The target is a thioredoxin domain protein from Archaeoglobaceae. Its binding site is built around a stretch of β-strand, with neighboring loops and helices on its flanks.

Target sequence: MIKAIVFTSDSCPYCRIFEKIVLNELKRKFPIEFEVVNISKNPDLAEKFNIEIVPTLILVKDGKVIGGFMGFSDLKTAEAAIKKQLKANCYGKCP

The starting binder was a 113-residue nanobody: DVQLQASGGGSVQAGGSLRLSCVASQNISNFSSLGWYRQVPGSQRERVALIQDEGTMYAGSVEGRFTISRDNAKNSIYLQMNNLKPEDSAVYYCRAATKKKYWGQGTQVTVSS

Residues are numbered sequentially along each chain, not by an antibody scheme. All structures and outcomes were computed, and none was measured by experiment.

In the starting model, the binder's CDR2 lay along the target strand from Lys64 to Met70, while binder residues Tyr37, Arg95 and Lys101 gathered around target Glu52.

## Round 1

Glu54→Pro and Tyr58→Arg likely made a far poorer binder than the current lead, the starting design. Glu54 had formed a backbone hydrogen bond with target Val65, and Tyr58 had grazed target Gly68 to Met70. The variant could not be placed reliably. Proline may have disturbed the backbone pairing, but the edits were not separated.

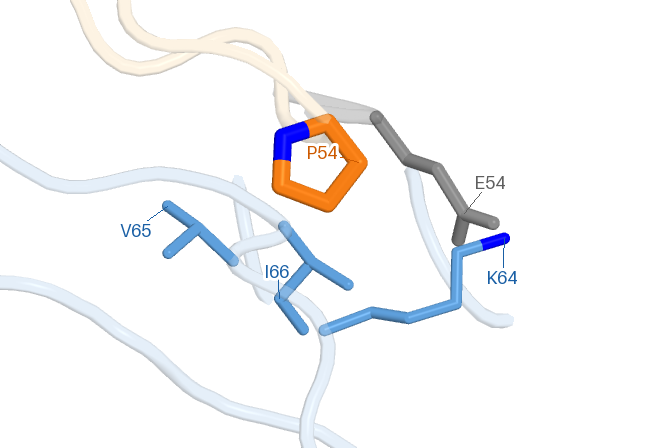
Glu54→Pro beside target Lys64, Val65 and Ile66, with the old side chain gray, the new one orange and target residues blue. Dashes in these pictures mark polar contacts in a single prediction; the text counts only contacts that most of the models share.

## Round 2

Applied to the current lead, Asp53→Leu and Lys101→Phe were predicted to strongly disfavor binding. Asp53 had hydrogen-bonded to the backbone of target Val65, and Lys101 had formed a salt bridge with target Glu52. Hydrophobic side chains can do neither, which may explain why no dependable complex emerged.

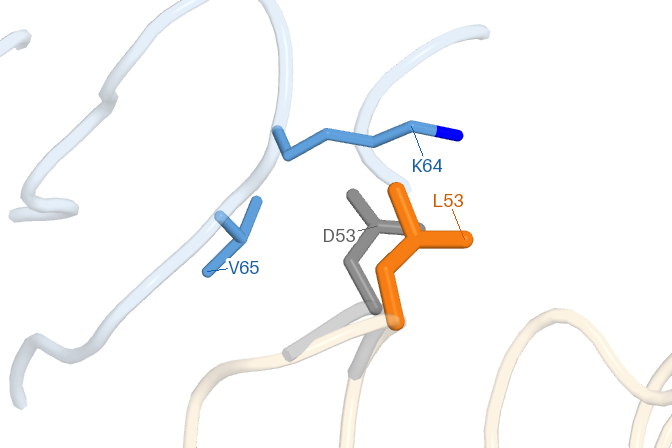
Asp53→Leu, overlaid on the earlier pose, near target Lys64 and Val65.

## Round 3

The predicted change in binding for Asp53→Leu with Met57→Ser was a large decrease. Besides giving up the aspartate, this shortened a side chain that had rested on target Gly67, Gly68 and Met70. The binder's position became uncertain, and either edit could have been responsible.

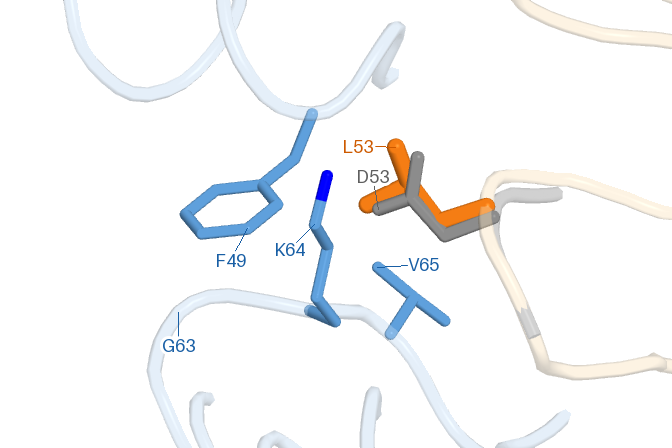
Asp53→Leu, overlaid on the earlier pose, near target Phe49, Lys64 and Val65.

## Round 4

With Tyr58→Arg alone, the binder was predicted to underperform the current lead. The tyrosine had only brushed the target, yet the arginine variant found no convincing fit. Such faint contacts did not explain the loss.

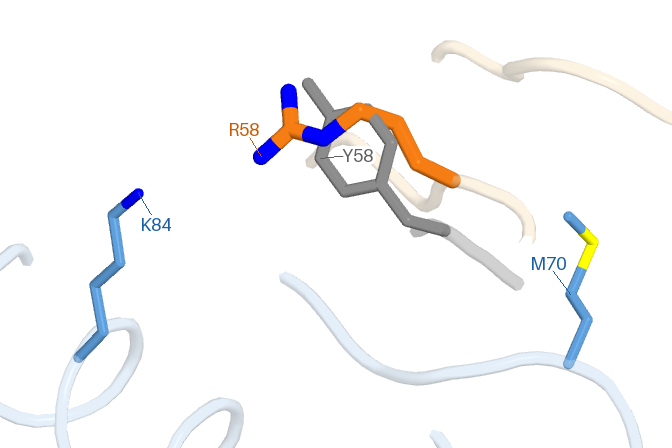
Tyr58→Arg with target Met70 and Lys84.

## Round 5

Gln52→Asn and Arg95→Tyr likely gave a much poorer binder than the current lead. Gln52 had hydrogen-bonded to the backbone of target Phe49, and Arg95 had paired with target Glu52. No reliable arrangement remained, perhaps because asparagine has less reach, tyrosine lacks the positive charge, or both.

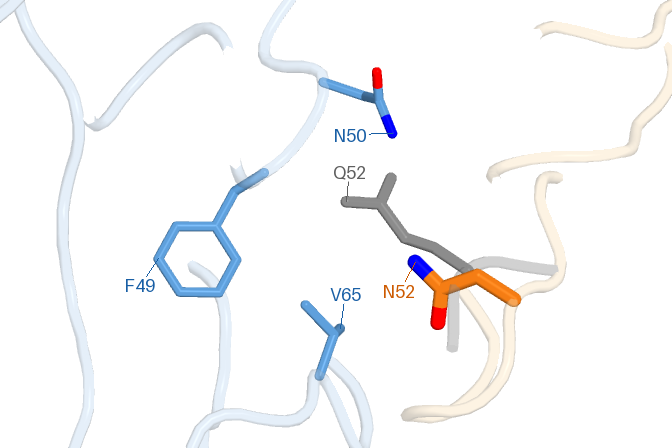
Gln52→Asn, overlaid on the earlier pose, near target Phe49, Asn50 and Val65.

## Round 6

Applied to the current lead, Ser32→Leu and Asp53→Asn were computed to disfavor binding. Ser32 had skimmed target Asn50, while Asp53 had sat against target Lys64 and Val65. The variant's placement was doubtful. Removing a negative charge near a lysine may have hurt, as may the bulkier leucine.

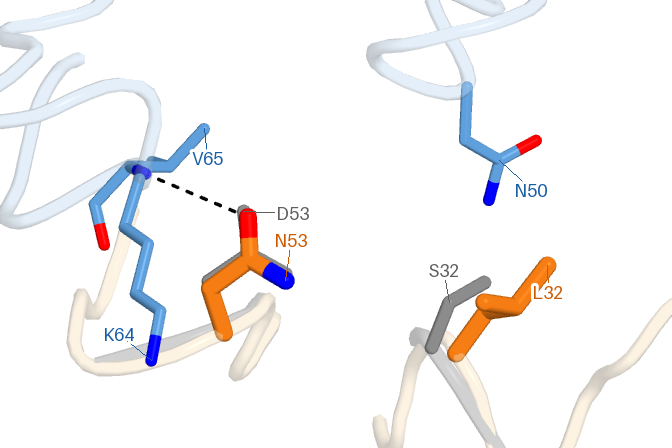
Asp53→Asn and Ser32→Leu with target Asn50, Lys64 and Val65.

## Round 7

For Ala59→Thr with Thr98→Ser, predicted binding increased, and the variant became the current lead. Binder residue 59 only grazed target Met70 before and after, and residue 98 had no lasting contact in either form. Binder Glu63 gained packing against target Ala81, suggesting a small shift in fit that could not be assigned to either edit.

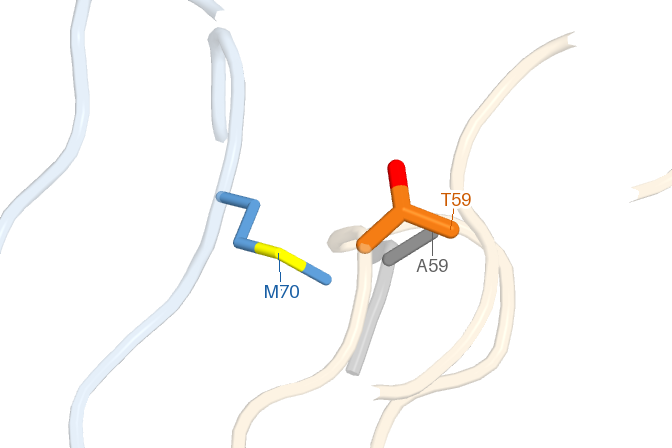
Ala59→Thr beside target Met70.

## Round 8

Carrying Glu54→Gly, the binder was expected to underperform the current lead. Glu54 had made a salt bridge with target Lys64 and a backbone hydrogen bond with target Val65. Glycine kept only a glancing contact with that valine, and binder Asp53 lost its hydrogen bond there too, possibly because the loop loosened.

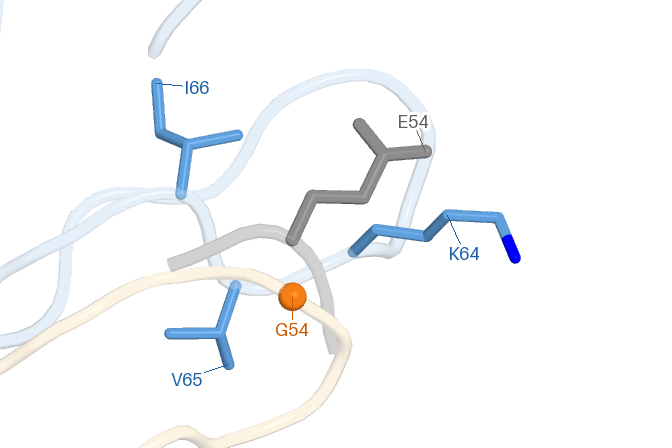
Glu54→Gly with target Lys64, Val65 and Ile66.

## Round 9

Gln52→Ile likely made a poorer binder than the current lead. Isoleucine still lay against target Val65 but could not reproduce glutamine's hydrogen bond to the backbone of target Phe49. A polar contact was apparently surrendered with nothing gained.

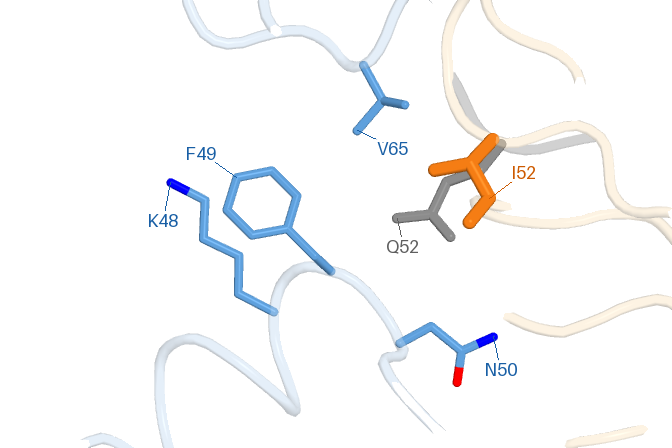
Gln52→Ile among target Lys48, Phe49, Asn50 and Val65.

## Round 10

Applied to the current lead, Ser32→Leu and Gln52→Val were predicted to disfavor binding. Leu32 lost serine's light touch on target Asn50, and Val52 kept the packing on target Val65 without the bond to target Phe49. Binder Met57 reached target Phe69, but binder Gly55 lost its backbone bond to the strand, so the added packing seemed insufficient compensation.

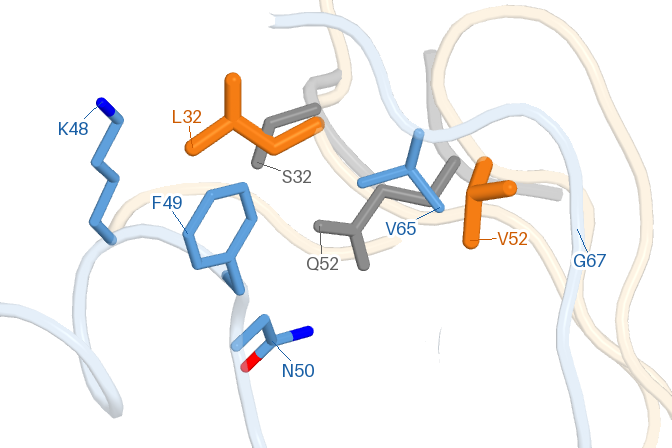
Gln52→Val and Ser32→Leu with target Phe49, Asn50 and Val65.

## Round 11

The computed change in binding for Gln52→Phe with Met57→Thr was a steep decrease. Gln52 had bonded to target Phe49, and Met57 had covered target Ile58, Gly67, Gly68 and Met70. The variant had no trustworthy fit. The ring may have crowded the site, or threonine may have been too short.

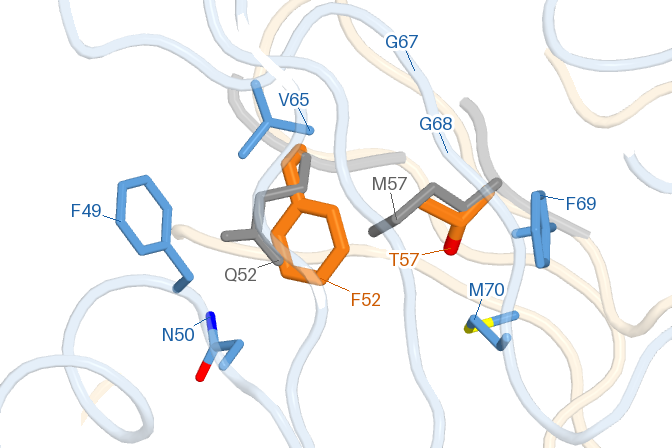
Gln52→Phe and Met57→Thr, overlaid on the earlier pose, near target Phe49, Val65 and Gly67 to Met70.

## Round 12

With Glu54→Gly and Ala97→Asp, the binder was predicted to outperform the current lead, and both edits were kept. Ala97 had made no steady contact, whereas Asp97 hydrogen-bonded to target Asn50. Binder Arg47 also gained bonds to that asparagine, and binder Thr59 settled onto target Met70.

Gly54 again gave up the glutamate's interactions, binder Gln52 lost its bond to target Phe49, and binder Lys101 its salt bridge. Since the glycine edit alone had been unfavorable, the gain probably came from Asp97.

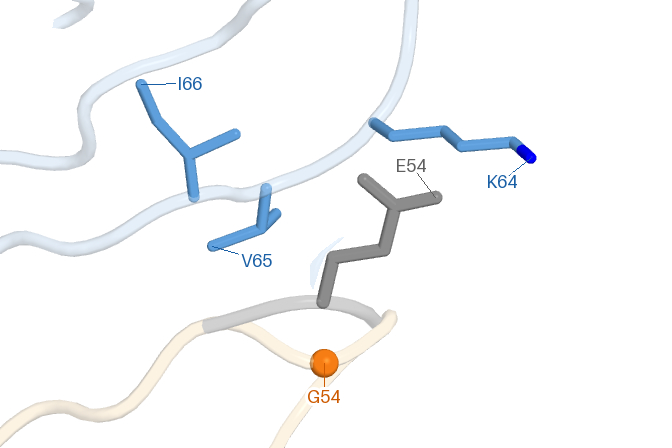
Glu54→Gly beside target Lys64, Val65 and Ile66.

## Round 13

Gln52→Ile likely gave a better binder than the current lead, and it was carried forward. Isoleucine packed against target Phe49 as well as Val65, although binder Met57 lost contact with that valine. Unlike in round 9, the glutamine had no hydrogen bond left to lose, which plausibly made the hydrophobic packing a net gain.

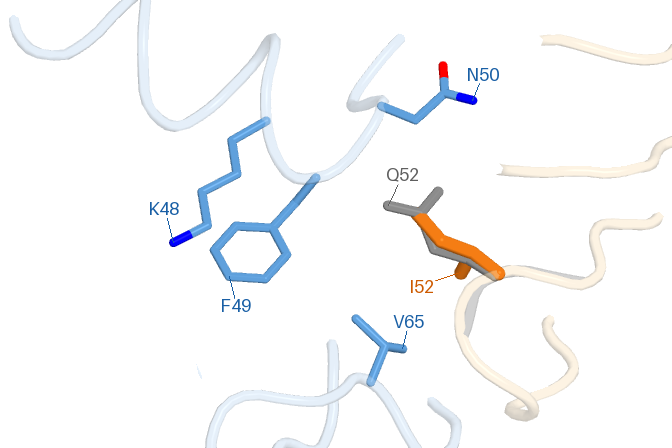
Gln52→Ile with target Lys48, Phe49, Asn50 and Val65.

## Round 14

Applied to the current lead, Tyr58→Arg was predicted to disfavor binding sharply. Tyr58 by then shared a backbone hydrogen bond with target Met70, and arginine preserved it. As in round 4, the contacts left the loss unexplained.

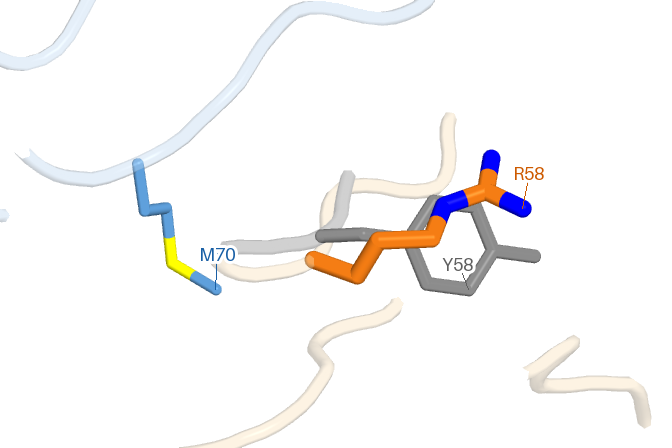
Tyr58→Arg beside target Met70.

## Round 15

For Gly55→Asp, modelled binding fell steeply. Gly55 had paired backbone to backbone with target Val65, and the variant could not be positioned with confidence. So close an approach probably left little room for a side chain, especially a charged one.

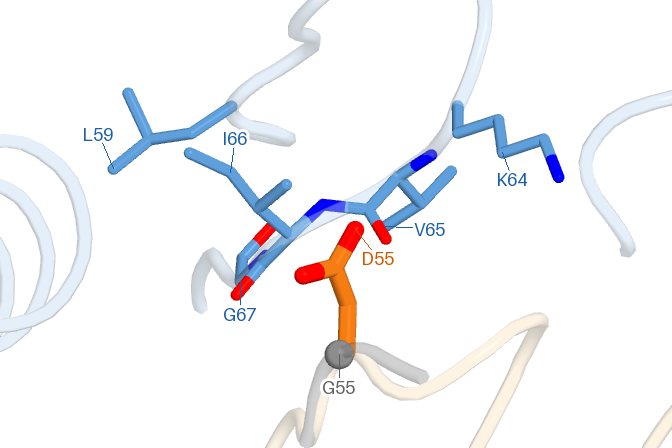
Gly55→Asp, overlaid on the earlier pose, near target Leu59 and Lys64 to Gly67.

## Round 16

Carrying Ile52→Trp and Tyr58→Ala, the binder was expected to fall far short of the current lead. Ile52 had fitted against target Phe49 and Val65, and Tyr58 had bonded to the backbone of target Met70. No credible complex formed in the model. Tryptophan may have been too large, though losing the tyrosine could also have mattered.

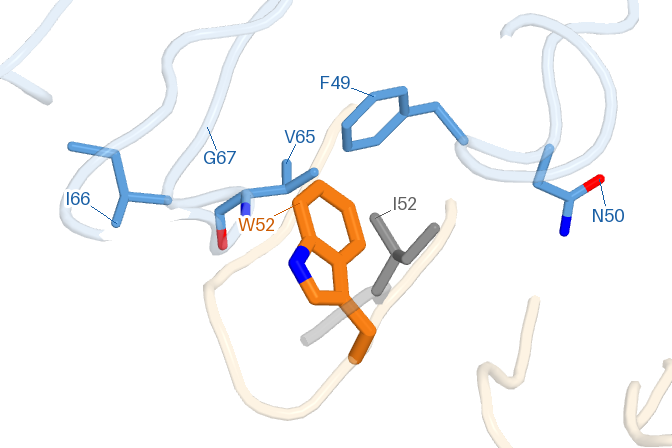
Ile52→Trp, overlaid on the earlier pose, near target Phe49, Asn50 and Val65.

## Round 17

Met57→Asn and Asp97→Tyr likely made a far poorer binder than the current lead. A short polar group replaced the methionine lying across the target strand, and a bulky ring replaced the aspartate bonded to target Asn50. Either could have accounted for the binder's uncertain placement.

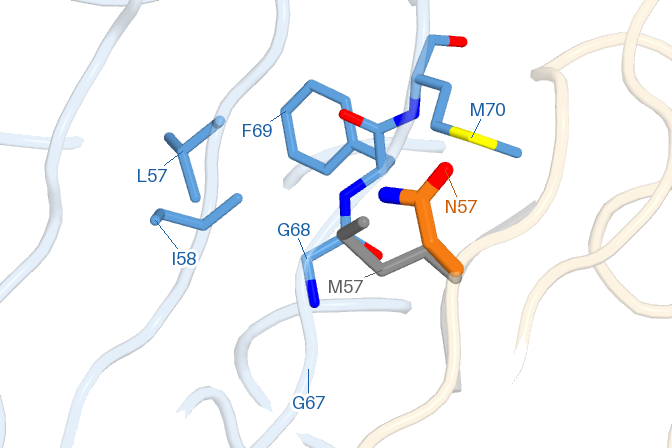
Met57→Asn, overlaid on the earlier pose, near target Ile58 and Gly67 to Met70.

## Round 18

Applied to the current lead, Asp97→Ala was computed to strongly disfavor binding. The hydrogen bond to target Asn50 vanished, binder Arg47 lost its bond to the same side chain, and binder Ile52 came away from target Phe49 and Val65. This single reversion suggested that Asp97 also steadied the surrounding interface.

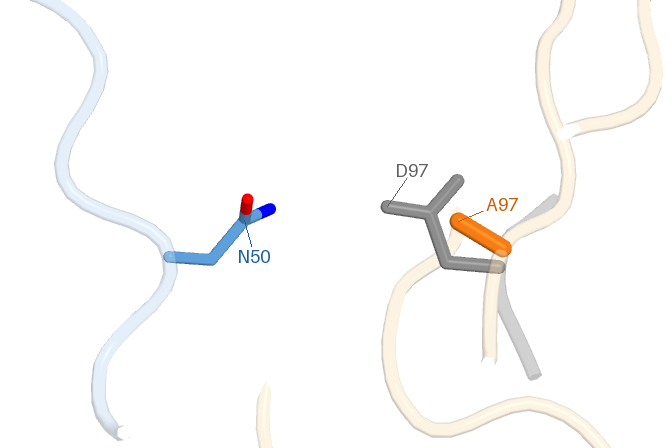
Asp97→Ala beside target Asn50.

## Final design

The best design was the lead from round 13, carrying Gln52→Ile, Glu54→Gly, Ala59→Thr, Ala97→Asp and Thr98→Ser. It was predicted to bind far better than the start, with a confidently modelled interface.

Final sequence: DVQLQASGGGSVQAGGSLRLSCVASQNISNFSSLGWYRQVPGSQRERVALIIDGGTMYTGSVEGRFTISRDNAKNSIYLQMNNLKPEDSAVYYCRADSKKKYWGQGTQVTVSS

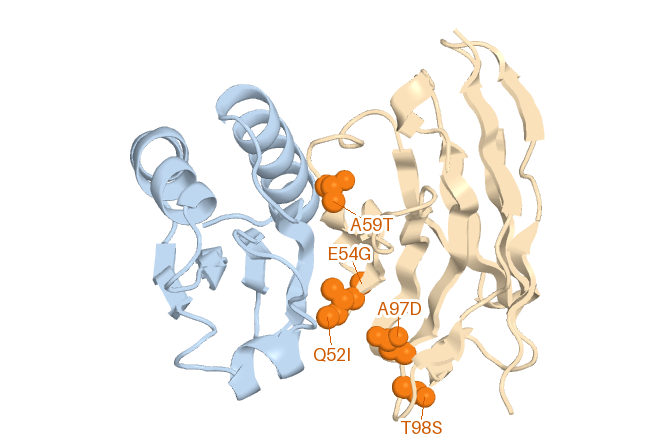
The final complex, with the target pale blue, the binder pale orange and side chains that differ from the start as orange spheres.

## What the target wants

The predictions favored a binder that paired its CDR2 backbone with the target strand, Gly55 to target Val65 and Tyr58 to target Met70, with Asp53 adding a side-chain hydrogen bond. A long, flexible hydrophobic residue, the binder's Met57, covered the target's glycines, while binder Leu50 and Thr59 lay against target Met70.

The target's polar loop residues were best served by hydrogen-bonding and charged partners. Binder Asp97, Arg47 and Ser33 held target Asn50, and binder Arg47, Arg95 and Tyr37 held target Glu52. At binder position 52, glutamine was preferred while its hydrogen bond lasted, and isoleucine only once Gly54 and Asp97 were present.

The predictions argued against aspartate at binder position 55, arginine at 58, removing Asp97, and introducing Gly54 on its own. Aromatic residues at 52, short polar residues at 57, and replacements of Asp53 or Arg95 also looked best avoided, although these were only tried alongside other edits.